# Mutating a minibinder against a NUDIX hydrolase

The target is a NUDIX hydrolase from Streptomycetaceae.

Target sequence: MGDTHWRELRREPIHSAYGRGTDRVTFAMPDGREEVYHLGNEYSCAAVVALTPDRRIVLTRQFRPGPQALLYELPGGVIDPGESPEDAAARELAEETGYRGKVEHVTAVWHDAYSNGVRHACVATDCTPTARIAHDRNEFIEVVLMDLAEFRDTVLRRGLLSDVGPAYLGLDHLGLLQRGRGARPGPGRGGQGAVGRRSRAMPKWLR

Starting binder, the initial baseline: MTKKELKDELEKLKLPHHLYKRLSKKILAEPTDNATKVLKKIKKLFDAFKKVDKNSKKGKKLAKKIQKAFKKV

Every structure and every change in binding described here is computed, not measured.

## R22M/I66V

What happens when the binder trades a helix 2 arginine for methionine and shortens a helix 4 isoleucine?

Prediction: The modelled interface deteriorates, so the baseline stays. R22 forms a salt bridge with target D80, whereas neutral M22 only grazes it. V66 still rests against target P81, although binder F46 loses that contact. The missing salt bridge is a likely cost, but the two mutations are not separated.

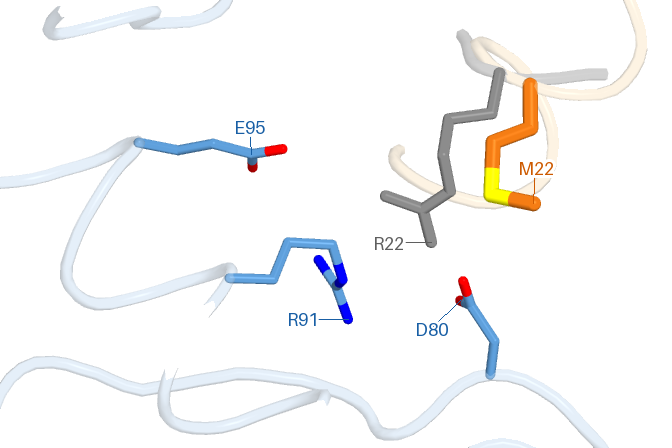
R22M beside target D80, R91 and E95, with the old side chain gray, the new one orange and target residues blue. Only one of the repeated predictions is pictured each time, with dashes for its possible hydrogen bonds; the description keeps to bonds found in a majority of the models.

## L19M/K21Q

How do methionine and glutamine fare in the binder's helix 2?

Prediction: The mutant ranks about the same and is not carried forward. M19 keeps the leucine's contacts with target D80 and P81 and also reaches Y43. Q21, like the lysine, only skims target D136. Flexible, nonpolar methionine seems a reasonable substitute for leucine here.

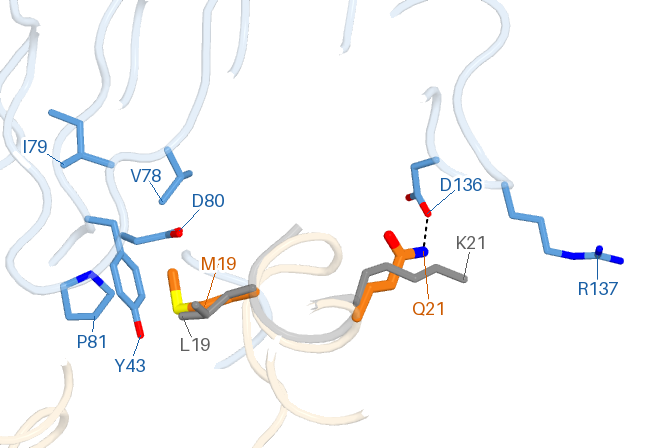
L19M/K21Q with target Y43, D80, P81 and D136.

## K14R/K54P

What if two loop lysines become arginine and proline?

Prediction: The mutant ranks far worse, and no reliable complex emerges. In the baseline, binder K14 makes a backbone hydrogen bond with target Y18, and binder K54 makes one with target N41 while leaning on Y43. Proline restricts the backbone and has no amide hydrogen, so it may disturb the second loop.

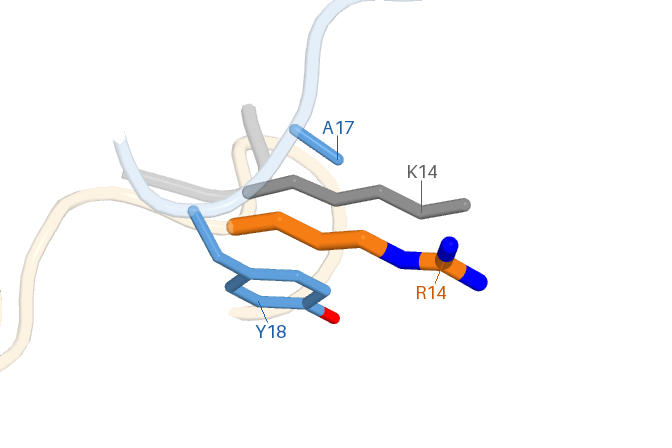
K14R laid onto the baseline pose, near target A17 and Y18.

## P16W/K51Y

How does the binder respond to aromatic rings at loop position 16 and helix 3 position 51?

Prediction: It underperforms badly in silico, with no dependable placement on the target. Binder P16 normally nestles against target Y18, G19 and Y43, while K51 hardly reaches target R11 and P13. Tryptophan may be too large for the proline's site, and it also gives up the proline's rigidity.

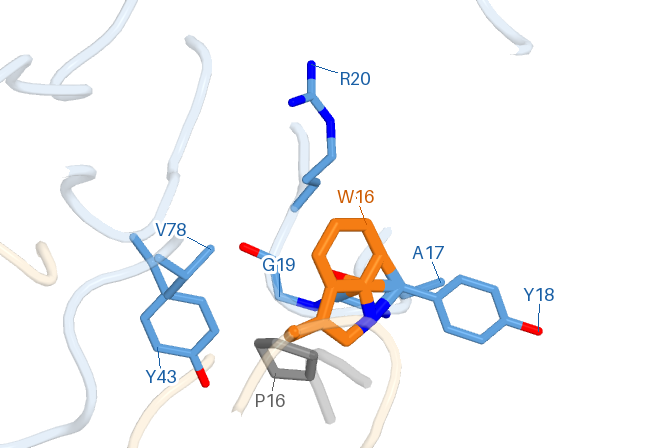
P16W with target Y18, G19, Y43 and V78.

## K21R/I66F

What comes of arginine in helix 2 together with phenylalanine in helix 4?

Prediction: Predicted binding is much weaker, and the binder's position becomes uncertain. Baseline K21 only brushes target D136, while I66 sits against target P81. A rigid ring at 66 could crowd that contact, though this pair alone cannot show which mutation is responsible.

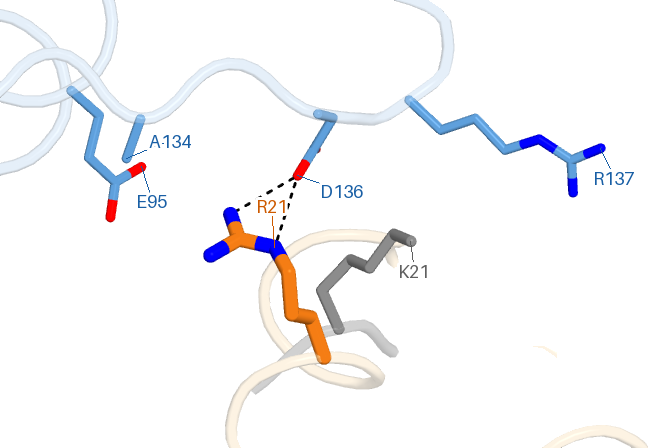
K21R near target E95, D136 and R137.

## F49I/K50S

What do smaller side chains do in helix 3?

Prediction: The modelled interaction gets weaker. Binder F49 lies against target Y43 and K50 against target S16, but isoleucine and serine make only glancing contact with those partners. Binder F46 also leaves target P81. The helix probably needs the reach of its larger side chains.

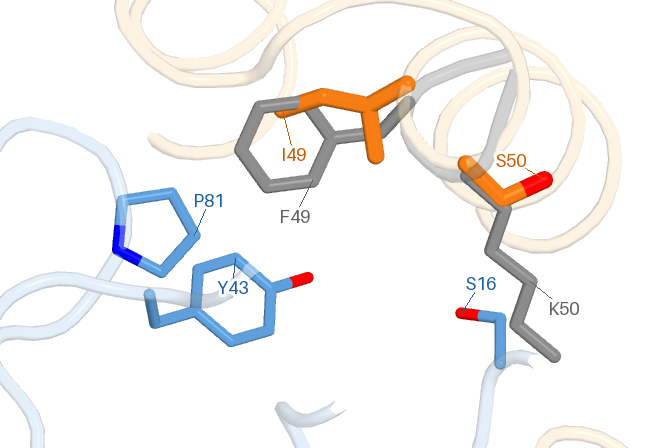
F49I/K50S with target S16, Y43 and P81.

## L19Y/D53E

What about tyrosine at helix 2 position 19 and a longer acid at loop position 53?

Prediction: The modelled interface deteriorates sharply, leaving no trustworthy arrangement. Binder L19 ordinarily touches target D80 and P81, while D53 forms a salt bridge with target R11 and a hydrogen bond with N116. Both replacements are larger, and either could upset a close fit.

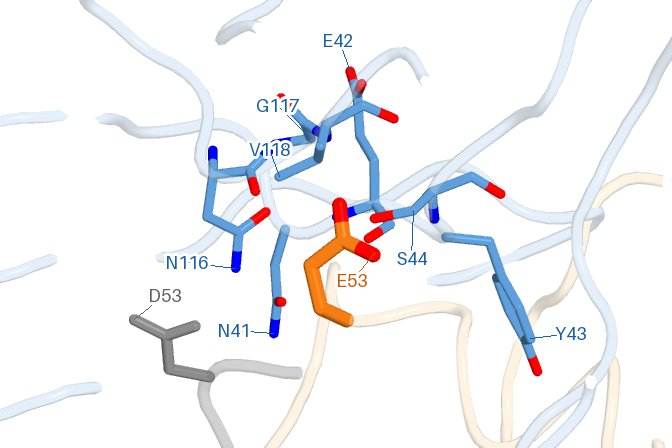
D53E laid onto the baseline pose, near target N41, Y43 and N116.

## K14E/N55Q

How does a charge reversal in one loop combine with a longer amide in another?

Prediction: The ranking is essentially unchanged, and the baseline stays. Binder E14 preserves the contacts with target A17 and Y18, including the backbone hydrogen bond, which suggests that charge matters little here. Q55 adds hydrogen bonds to target S44 and the E42 backbone. It also settles against target N116 as binder D53 loosens there, perhaps offsetting the gains.

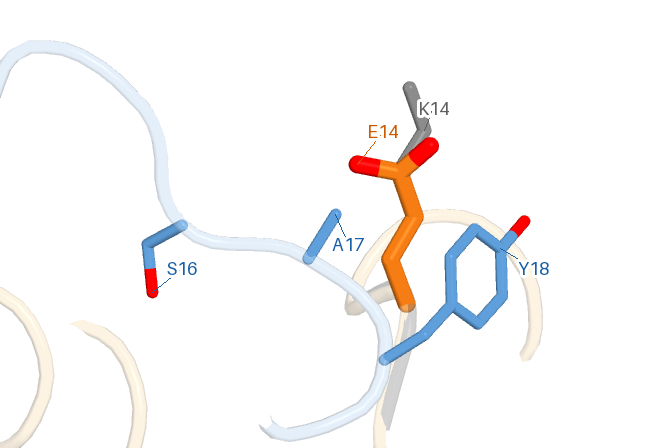
K14E beside target S16, A17 and Y18.

## D53A/N55L

What happens when two polar loop residues turn nonpolar?

Prediction: The mutant ranks far worse, with no credible docked structure. Alanine cannot reproduce the bonds from the D53 side chain to target R11 and N116. Binder N55 only skirts target W110, N116 and V118, so losing the aspartate is the likelier problem.

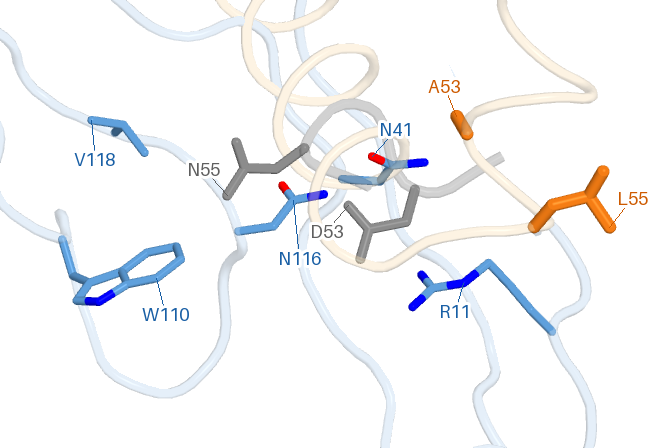
D53A/N55L laid onto the baseline pose, with target R11, W110, N116 and V118.

## L15V/D53E

How does glutamate at 53 fare alongside valine at loop position 15?

Prediction: The modelled interaction gets much weaker, and the pose is unresolved. Binder L15 has only faint contact with target Y18 and Y43, though it may help shape its loop. D53E now appears in two poorly ranked mutants, hinting that length matters as well as charge near target R11.

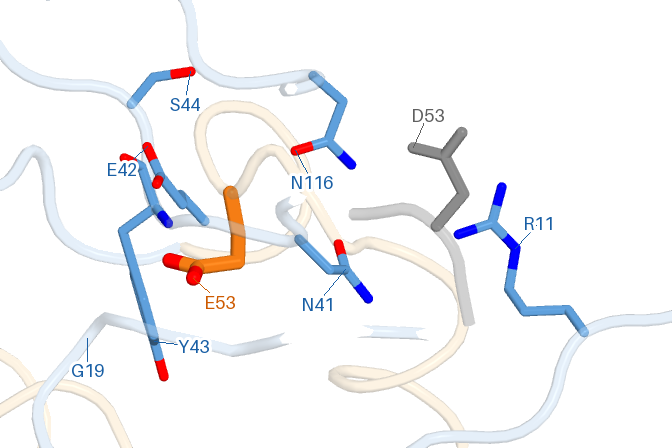
D53E laid onto the baseline pose, near target R11, N41 and N116.

## P16A/K21Y

What if the loop proline becomes alanine and a helix 2 lysine becomes tyrosine?

Prediction: This mutant underperforms by a wide margin in silico and has no well-defined binding position. Alanine offers target Y18, G19 and Y43 less surface than P16 does, and it frees the backbone. Tyrosine removes a positive charge near target D136. Either change could contribute.

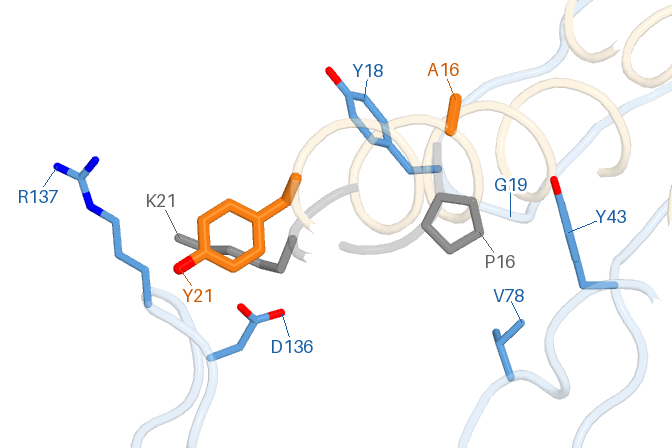
P16A/K21Y laid onto the baseline pose, with target Y18, G19, Y43 and D136.

## D53E/A63F

What does glutamate at 53 do when paired with phenylalanine in helix 4?

Prediction: Predicted binding is weaker. Binder E53 keeps the bonds to target R11 and N116 but comes close to the like-charged target E8. F63 touches target D80 as well as the alanine's partner, P81, while binder L19 loses both and P16 loses target Y18. The ring may be displacing existing contacts.

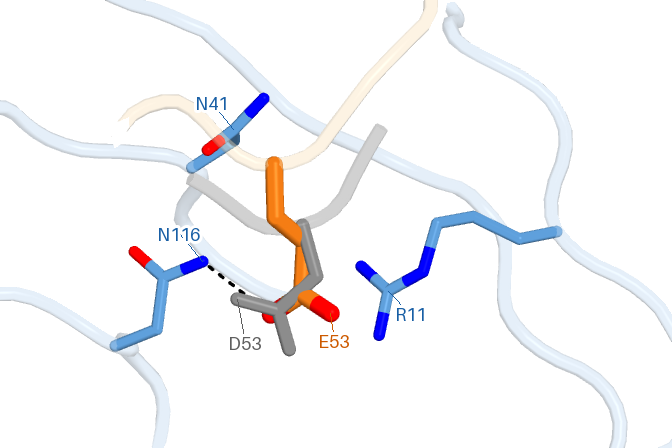
D53E with target R11, N41 and N116.

## K54V/Q67N

What follows from valine at loop position 54 and a shorter amide in helix 4?

Prediction: The mutant ranks much worse, and its placement cannot be trusted. Binder K54 normally contacts target N41 and Y43, and Q67 hydrogen-bonds to the backbone of target G82. Branched valine may suit the loop poorly, and asparagine may fall short of G82.

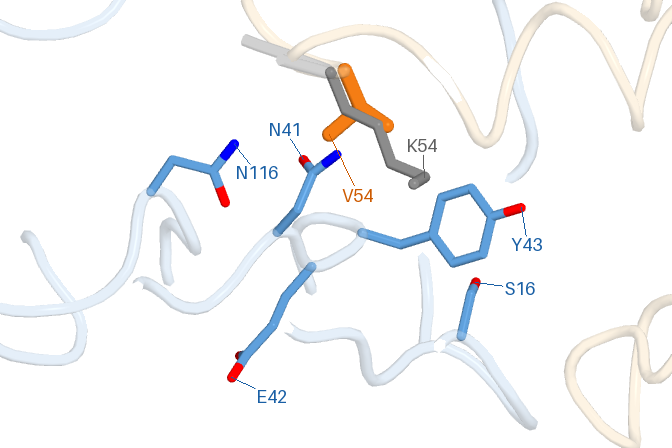
K54V near target N41, E42 and Y43.

## K21L/D53Y

How do leucine and tyrosine fare in place of two charged residues?

Prediction: The modelled interface deteriorates severely, and no convincing complex forms. Binder position 21 loses its charge near target D136. Bulky, neutral Y53 cannot replace the aspartate's salt bridge with target R11, a plausible cause given the other results at this position.

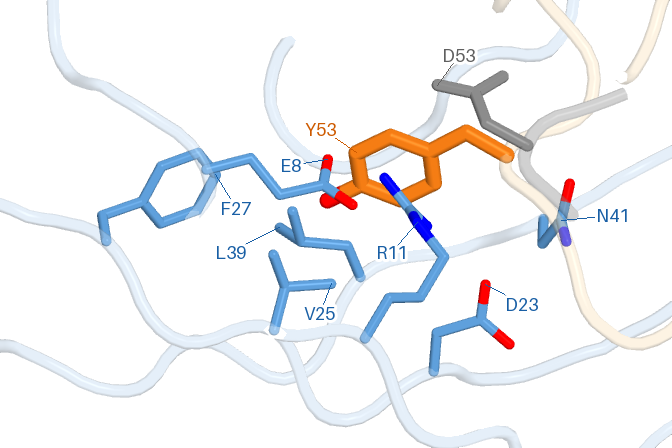
D53Y laid onto the baseline pose, near target E8, R11 and N41.

## K14V/P16L

What do branched nonpolar residues do in the loop before helix 2?

Prediction: Predicted binding is far weaker, with the binder's location left in doubt. Baseline K14 and P16 both lie against target Y18. Tryptophan, alanine and leucine at 16 have all ranked poorly, which points to a need for proline's shape, although each came with a second mutation.

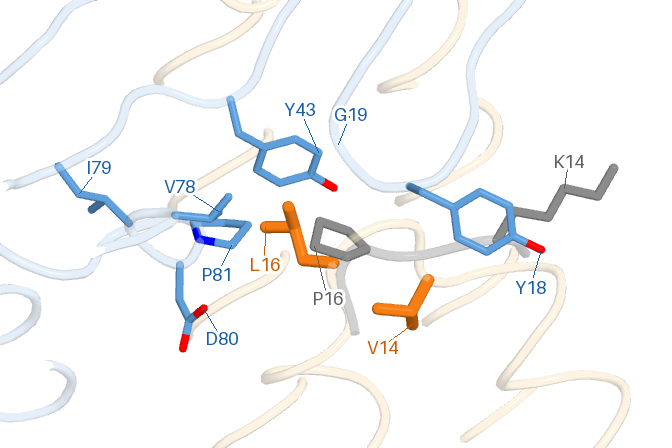
K14V/P16L laid onto the baseline pose, with target Y18, G19 and Y43.

## K21R/V73L

What happens when arginine at 21 is paired with leucine at the binder's C-terminus?

Prediction: The mutant outperforms the baseline in silico and replaces it, so both mutations carry forward. Where lysine only brushed target D136, R21 forms salt bridges with D136 and E95. Binder H18 gains contacts with target E92 and E139, while L19 loses target P81.

Neither valine nor leucine at 73 touches the target steadily, so arginine's long reach and broad charged tip are the likelier explanation. In hindsight, I66F looks like the liability in K21R/I66F.

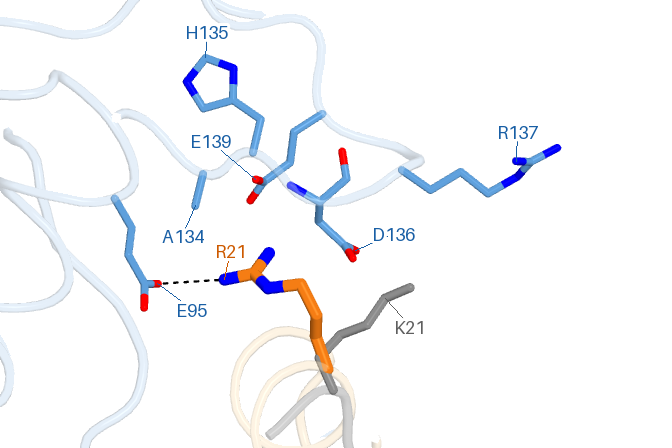
K21R with target E95, D136 and E139.

## H18G/F49Y

What if helix 2 loses a histidine side chain and the ring at 49 gains a hydroxyl?

Prediction: The modelled interface improves, and this mutant becomes the baseline. Binder Y49 rests against target Y43 just as phenylalanine did. G18 gives up the histidine's hydrogen bonds to target E92 and E139 and merely grazes D136. These contacts do not explain the gain, and neither mutation can be credited alone.

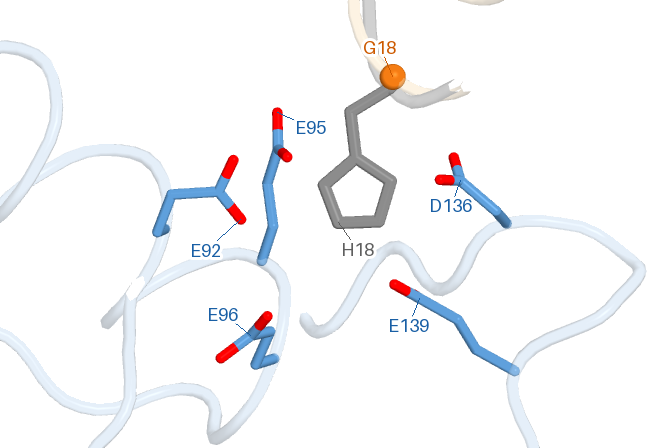
H18G near target E92, D136 and E139.

## L15Q/L19Q

How does the binder respond when two leucines become glutamines?

Prediction: The mutant ranks far worse, so the baseline stays. Binder Q15 adds a hydrogen bond to target Y43, but Q19 loses the leucine's close contact with target D80, and binder H17 comes away from target Y18. A new polar bond apparently cannot make up for the lost nonpolar packing.

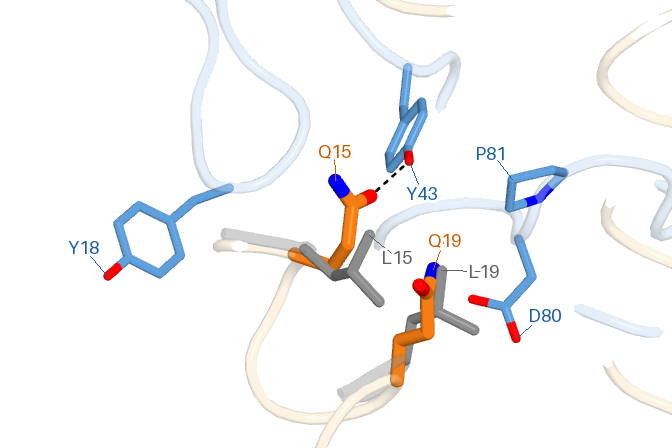
L15Q/L19Q with target Y18, Y43, D80 and P81.

## The final design

The best design carries H18G/K21R/F49Y/V73L. It ranks far better than the start, and its interface is predicted with confidence.

Final sequence: MTKKELKDELEKLKLPHGLYRRLSKKILAEPTDNATKVLKKIKKLFDAYKKVDKNSKKGKKLAKKIQKAFKKL

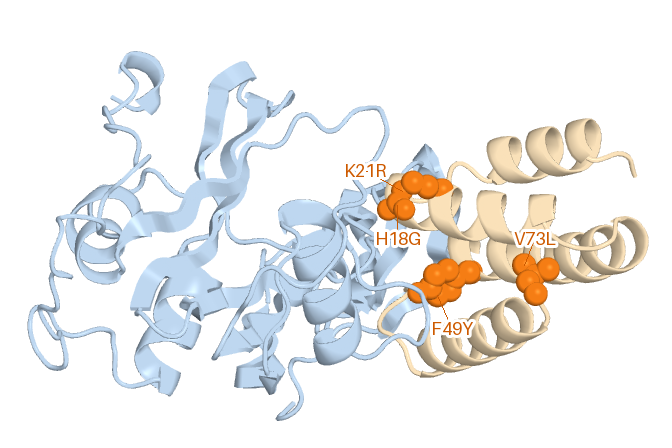
The final complex, with the target pale blue, the binder pale orange and side chains that differ from the start as orange spheres.

## What this target wants

Because the mutations came in pairs, preferences at single positions are inferences. The predictions favor arginines at binder positions 21 and 22, facing the target's acidic D80, E95 and D136. They also favor a short acid, D53, paired with target R11 and N116.

Around target Y18 and Y43, the favored residues are proline at binder position 16, an aromatic ring at 49 and lysine at 54, with K50 reaching target S16. Backbone hydrogen bonds from binder 14 to target Y18, and from 52 and 54 to target N41, hold the loops in place. Position 14 accepts either lysine or glutamate, and position 18 needs no side chain when Y49 is present.

Near target D80 and P81, the predictions favor leucine or methionine at binder position 19, with F46, A63 and I66 around the target's proline and Q67 reaching the G82 backbone. They argue against large rings at 16, 19, 63 or 66, glutamines in place of the leucines at 15 and 19, and any of the tested replacements for P16, D53 or K54.